User: The target is an archaeal AraC effector-binding domain-containing protein, and the binder is a nanobody.

Target sequence: MMSDKIKVRLKKLDTMRTAFFHSLSNTPEEDAWNRAESWAKEKGLLHMDSSIRIFGRNIYPTENPEPHGYGIYITIPPNTEVESEVPVRSVPGGLYAVAKCNGLEEMSIIWPGLWKWVENSEYQYIGETKGEYGFELGFEEYINWYSTIVDKSESKMLFDLMLQLKEE

Starting design: QVQLQESGGGLVQAGGSLRLSCAASGYTSNIALMAWYRQAPGKEREFVAAIIRPGNTEYADSVKGRFTISRDNAKNTVYLQMNSLKPEDTAVYYCAAFAYKGRNFLLYWGQGTQVTVSS

Predicted structure:
Amino acid sequence: MMSDKIKVRLKKLDTMRTAFFHSLSNTPEEDAWNRAESWAKEKGLLHMDSSIRIFGRNIYPTENPEPHGYGIYITIPPNTEVESEVPVRSVPGGLYAVAKCNGLEEMSIIWPGLWKWVENSEYQYIGETKGEYGFELGFEEYINWYSTIVDKSESKMLFDLMLQLKEE
Amino acid sequence: QVQLQESGGGLVQAGGSLRLSCAASGYTSNIALMAWYRQAPGKEREFVAAIIRPGNTEYADSVKGRFTISRDNAKNTVYLQMNSLKPEDTAVYYCAAFAYKGRNFLLYWGQGTQVTVSS
């Protein structure tokens, strides 16, 4: 009944070069973030004027369903050197179906709604499904990462959930 | 609570074909992705193929061009058409479904169906 209430927007993104950090653990979001945070702090990127964007993806292992995984993608500013041992991945440019998610508690409503919107549309999802460590589906962008994770002046995390669509 | 039921396995001669089916029941509205995995004796379970919708498929390199995954969303059923079968395709084939639960996915498995390819 209420799953058809989400608002979906179409957005065009540029391809973004990112540093990638992941964990397969019982607390994969925290563990992946701790690794990403350590790197980003060392690079001086965690400040309120920073231009970085931060994306996350669930990783669902292909061989063993447990533990679950999570990956963090941090955009790399042009003048930032990246060590050879830090994986670099792209967030692909192109057309995306996007839905706002207000807080972690909405994830279980917004994600299925976004997938259902795409399924019922004329658009075709084209994001890569099989990653190096398991299946990875759509991206979740951390919109207010500075105020919620770094300086902690806000408690409600805001996300854009996004699925890449085939362009005509 | 998703239940998966595989069918269509069996014994086949090398070069032959089989079609596997996997029907999903229960709380299927939250299924985002369905896939096939396989496990040969003494080996780890390995990815075979995945499908979200008819245009979104992934295949292991070892099966590309021989296997085709398809999905009937109205019936919540996934199929694996296996052609040009080889003895190394012998394995238990498992259906899997990725379903949303809260902020994460749950991975549900079927019981498996045996495929045996003889020389």

How does the nanobody sit?

Model: All structures and binding effects here are computed predictions, not measurements. Numbering is sequential along each chain, not by an antibody scheme.

Binder Leu33, Phe47, Ala50 and Phe98 gather around target loop residue Phe135. CDR2 lies against target Trp115, Glu119 and Tyr125. CDR3 stretches from the target's Tyr60–Pro65 loop to the helical surface bearing Trp111 and Trp115.

User: What does Leu33Thr do in CDR1?

Model: Predicted affinity decreases sharply. Leucine rests against target Phe135, and a shorter, polar threonine probably covers that ring poorly, though the mutant's pose is too uncertain to read. The starting design remains the parent, the design on which the next mutation is made.

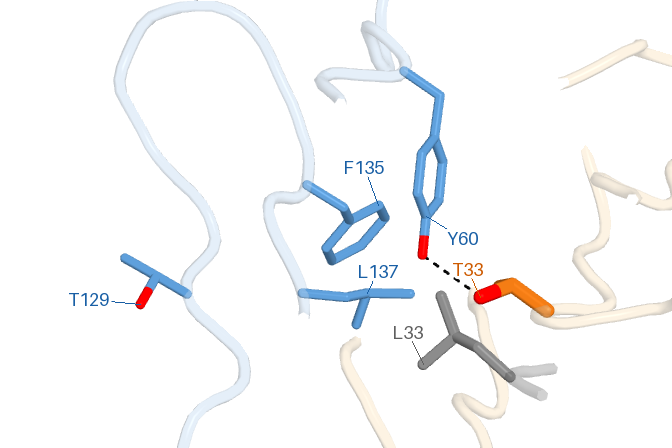
Leu33Thr, with the old side chain gray, the new one orange, and target Tyr60, Thr129, Phe135 and Leu137 blue. Each close-up shows one of several predicted models, with close polar atoms joined by dashes; the text goes by what most predictions agree on, which may be fewer bonds.

User: And Gly102Gln in CDR3?

Model: The modelled interaction is essentially unchanged. Glycine grazes target Met107 and Ser108, and glutamine adds only a light touch on Leu104, while binder Arg53 loses its contact with target Glu119. The parent stays.

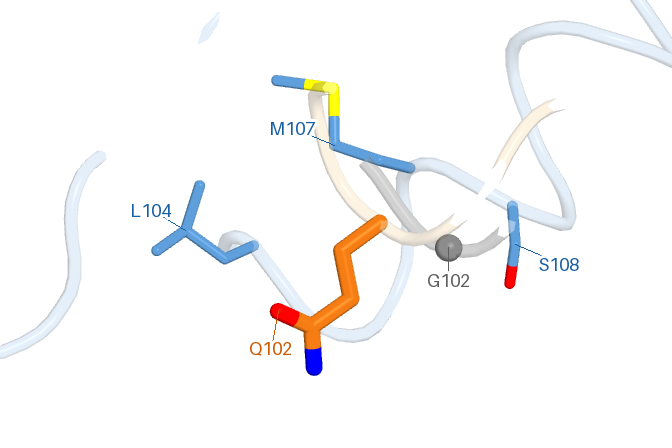
Gly102Gln beside target Leu104, Met107 and Ser108.

User: What about the shorter amide, Gly102Asn?

Model: The predicted effect is neutral again, so it is not kept. Asparagine skims the same target residues as glutamine, plus Glu105, without settling against any.

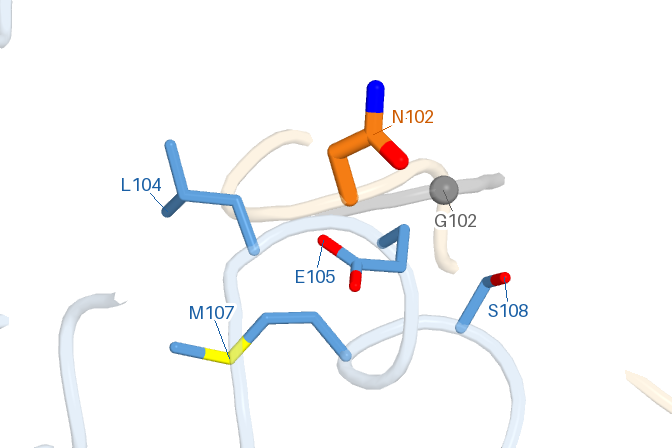
Gly102Asn with target Leu104, Glu105, Met107 and Ser108.

User: How does Asn56Ile fare in CDR2?

Model: Predicted affinity holds level. Asparagine lies against target Tyr125 and hydrogen-bonds to its backbone. Isoleucine loses the bond but contacts both Tyr125 and Thr129, plausibly an even trade. Asn56 stays.

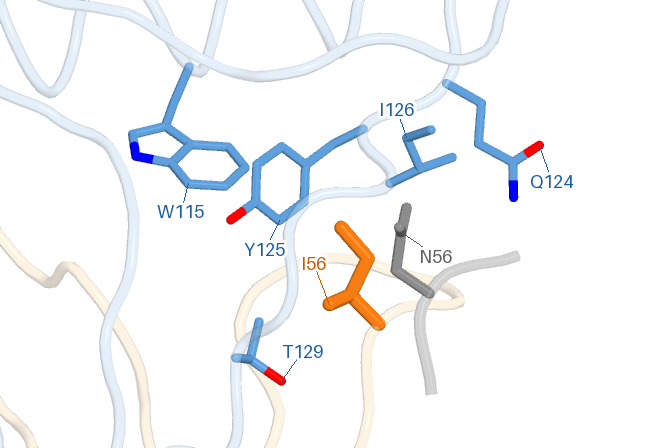
Asn56Ile near target Gln124, Tyr125 and Thr129.

User: And Glu58Asp, also in CDR2?

Model: The calculation has no clear preference, so glutamate remains. The shorter aspartate keeps the charge but hardly reaches target Lys130, which glutamate leans on. A new contact between binder Pro54 and target Glu119 may compensate.

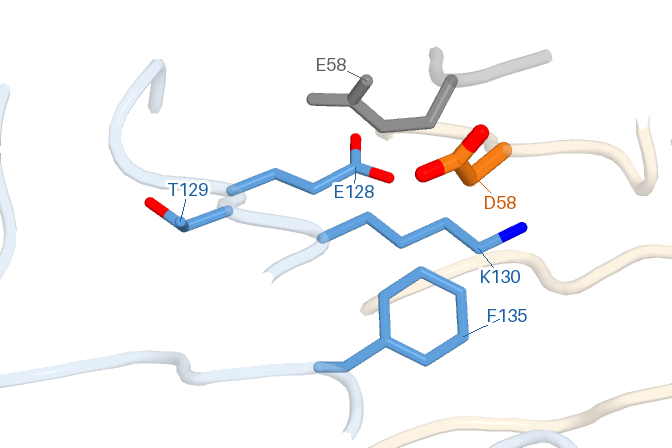
Glu58Asp with target Thr129, Lys130 and Phe135.

User: What happens with Gly102Ala?

Model: No real change in affinity is expected, and glycine stays. Alanine brushes target Leu104 as well as Met107 and Ser108. None of these replacements engages that surface closely, which may explain their similar results.

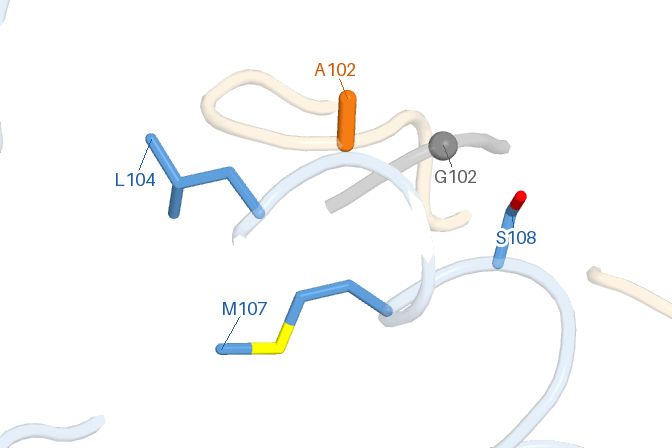
Gly102Ala beside target Leu104, Met107 and Ser108.

User: What does Phe98Arg do in CDR3?

Model: The modelled interaction gets much stronger. Phenylalanine contacts target Tyr60 and Phe135; arginine keeps Tyr60 and hydrogen-bonds to the backbone of target Pro65. Its long stem and polar tip seem suited to a loop offering both a ring and backbone carbonyls.

The surroundings shift too. Binder Tyr37 gains a hydrogen bond to the target's Thr62 backbone, binder Phe47 moves from target Phe135 to Glu63, and binder Ile52 from target Trp115 to Phe135. The gain may therefore extend beyond one bond. This becomes the parent.

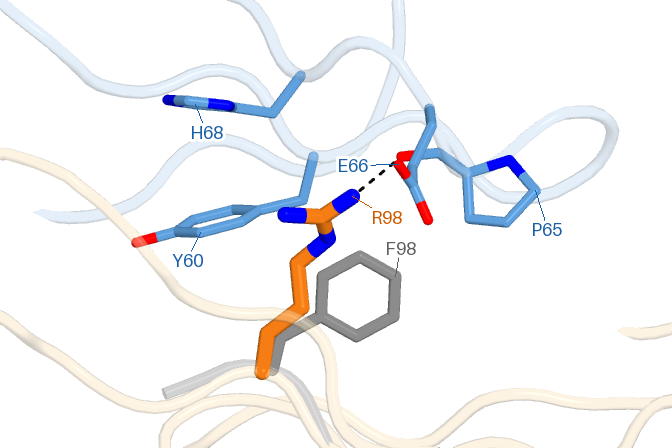
Phe98Arg, with the old binder laid onto the new pose, near target Tyr60, Pro65, Glu66 and His68.

User: How about Phe105Leu, further along CDR3?

Model: Predicted affinity is about the same. Phenylalanine meets target Asn58 and Tyr60, whereas leucine retains only Tyr60. Other contacts come and go, and the ring appears dispensable, but the parent is unchanged.

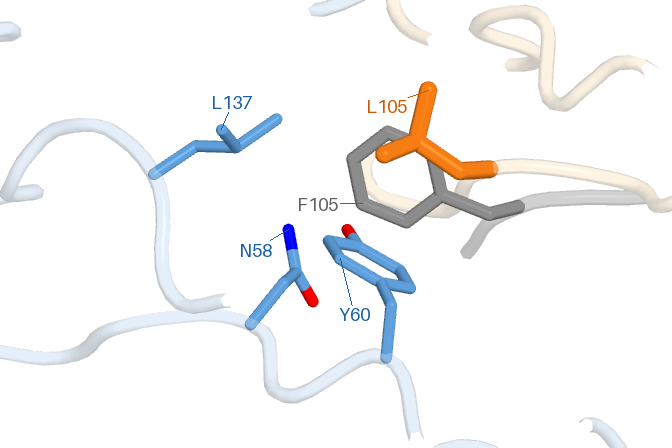
Phe105Leu with target Asn58, Tyr60 and Leu137.

User: And Ser29Ile in CDR1?

Model: It is disfavored by the calculation and dropped. Both residues only graze target Pro112, with isoleucine also brushing Ser3, so local contacts explain little. Among mixed changes elsewhere, binder Asn56 loses a hydrogen bond to target Thr129, which might contribute.

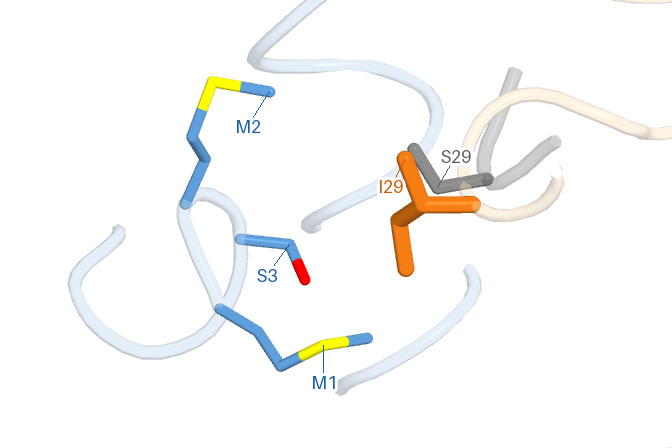
Ser29Ile near target Met1, Met2 and Ser3.

User: What does the Leu33Lys trial show?

Model: The predicted effect is strongly negative. In this parent, leucine nestles against target Tyr60 and Phe135. Lysine gives up both for a hydrogen bond to the target's Pro61 backbone. Together with the threonine result, this suggests that the aromatic patch needs a hydrophobic partner. Leucine stays.

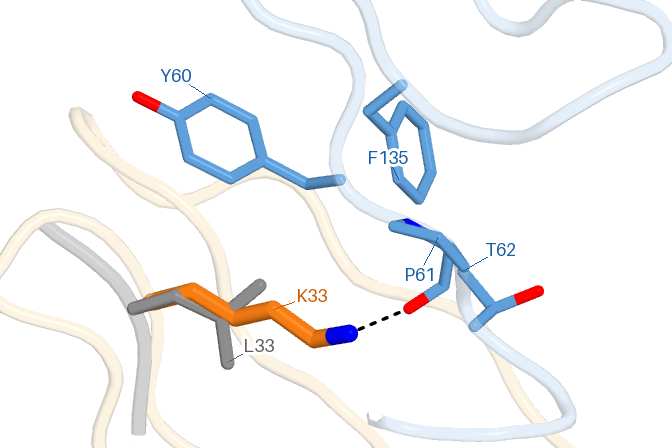
Leu33Lys among target Tyr60, Pro61, Thr62 and Phe135.

User: What about Ser29Pro?

Model: The modelled interaction hardly moves, and serine is retained. Proline makes the same glancing contact with target Pro112, consistent with a position at the rim of the interface.

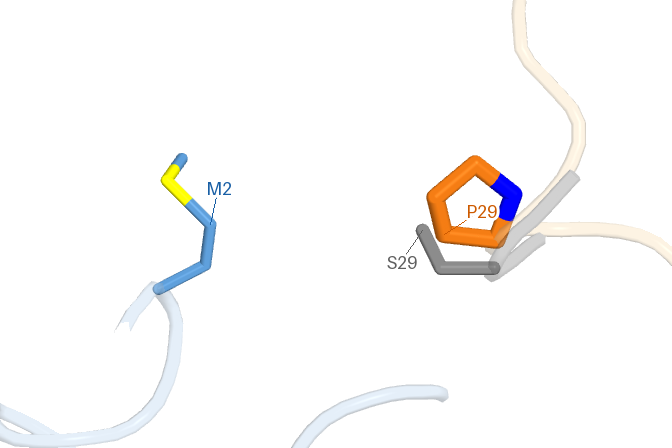
Ser29Pro near target Met2.

User: How does Ile52Leu fare in CDR2?

Model: It is expected to enhance affinity. Both isomers contact target Phe135 and Leu137, but leucine exchanges Tyr60 for Thr129. Binder Asn30 and Pro54 gain contacts with target Pro112 and Leu137 respectively, and binder Glu58 moves from target Thr62 to Lys130. Branching farther from the backbone may let the loop seat better. Leu52 joins Arg98 in the parent.

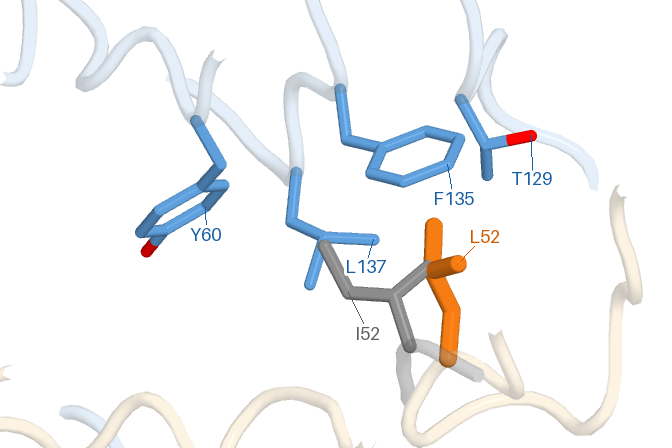
Ile52Leu with target Tyr60, Thr129, Phe135 and Leu137.

User: And Phe105Met?

Model: Predicted affinity increases. Here phenylalanine touches target Asn58, Tyr60 and His68. Methionine keeps only Tyr60, but also hydrogen-bonds to it through its own backbone. Nearby, binder Gly102 gains a backbone-to-backbone bond with target Ser108, and binder Arg103 gains a salt bridge to target Glu29 and a backbone bond to Asn58.

Leucine is neutral in the earlier parent, so removing the ring may not be enough; methionine's flexible, unbranched chain perhaps lets CDR3 settle closer. The mutation is carried forward.

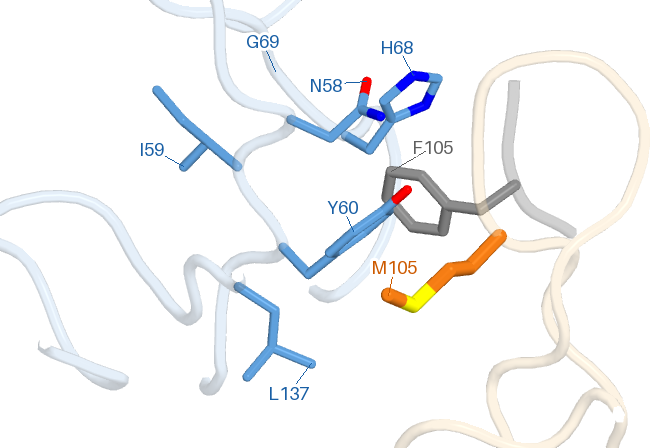
Phe105Met beside target Asn58, Tyr60 and His68.

User: What does Ala32Pro do in CDR1?

Model: The modelled interaction gets much weaker, so alanine stays. Proline presses on target Leu137, which alanine scarcely reaches, but binder Pro54 loses that same residue, and binder Asn56 loses its bond to target Thr129. The rigid ring may distort CDR1 or crowd CDR2.

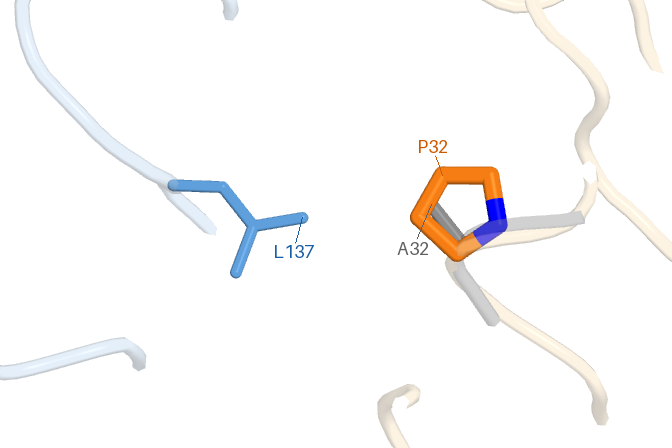
Ala32Pro next to target Leu137.

User: And Tyr100Val in CDR3?

Model: It is expected to reduce affinity and is not kept. Tyrosine spans target Ser108, Trp111, Pro112 and Trp115, hydrogen-bonding to Trp115. Valine seems too small for that helical surface and merely skims target Asn58 and Tyr60. The binder's Gly102 backbone bond and its Arg103 salt bridge to target Glu29 also disappear.

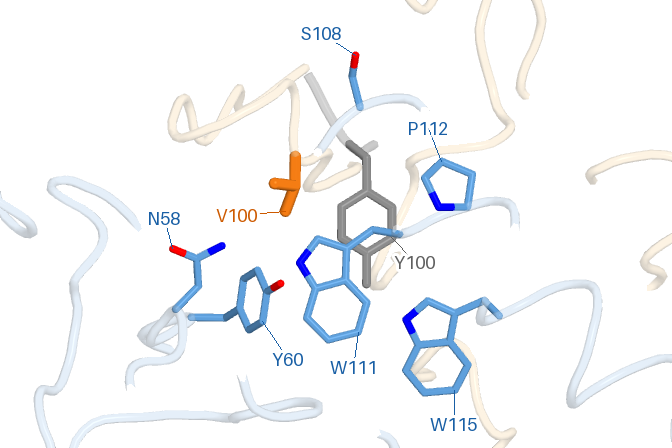
Tyr100Val with target Ser108, Trp111, Pro112 and Trp115.

User: How about Pro54Ser in CDR2?

Model: The calculation strongly disfavors it. Serine keeps proline's contacts with target Trp115 and Tyr125 but loses Leu137, and binder Arg103 loses its bridge to target Glu29. Proline probably supplies both nonpolar surface and loop rigidity, though the contacts alone hardly explain so large a drop. The parent stands.

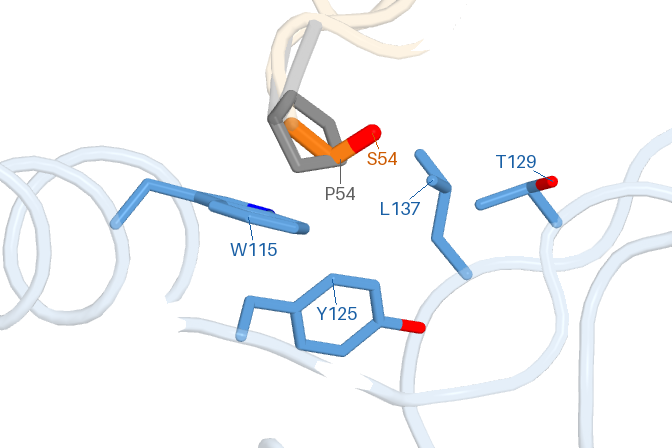
Pro54Ser among target Trp115, Tyr125, Thr129 and Leu137.

User: Which design comes out best overall?

Model: The one carrying Ile52Leu, Phe98Arg and Phe105Met. Its predicted binding is far stronger than the starting design's, and its interface is modelled with confidence.

Final design: QVQLQESGGGLVQAGGSLRLSCAASGYTSNIALMAWYRQAPGKEREFVAAILRPGNTEYADSVKGRFTISRDNAKNTVYLQMNSLKPEDTAVYYCAARAYKGRNMLLYWGQGTQVTVSS

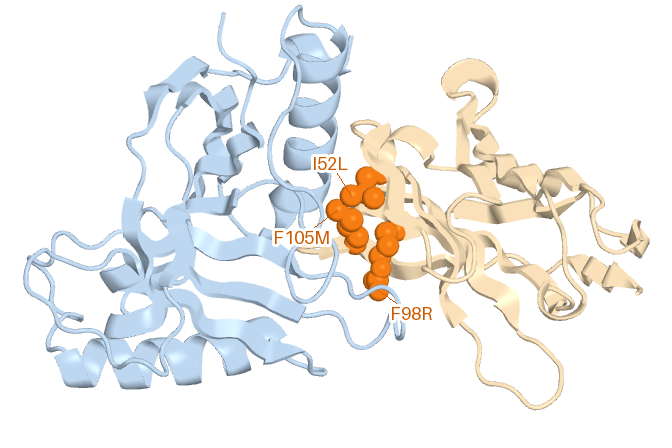
The final complex, with the target pale blue, the binder pale orange, and binder Leu52, Arg98 and Met105 as orange spheres.

User: What does this target want from a binder?

Model: The predictions favor hydrophobic cover for target Phe135 and Leu137, supplied by binder Leu33, Leu52 and Pro54. Along the target's Tyr60–Pro65 loop, they favor long, flexible residues that combine packing with hydrogen bonding: binder Arg98 bonds through its tip, and Met105 through its backbone. The helical surface at target Trp111 and Trp115 suits a large aromatic such as binder Tyr100.

Charged partners surround these contacts in the final model, with binder Arg53, Glu58 and Arg103 pairing with target Glu119, Lys130 and Glu29, although no trial tests removing those charges.

Binder positions 56, 58 and 102 tolerate the replacements tried without predicted gain, and position 29 accepts proline but fares worse with isoleucine. The calculations argue against polar or charged residues at 33, proline at 32, serine at 54, and shrinking Tyr100 to valine.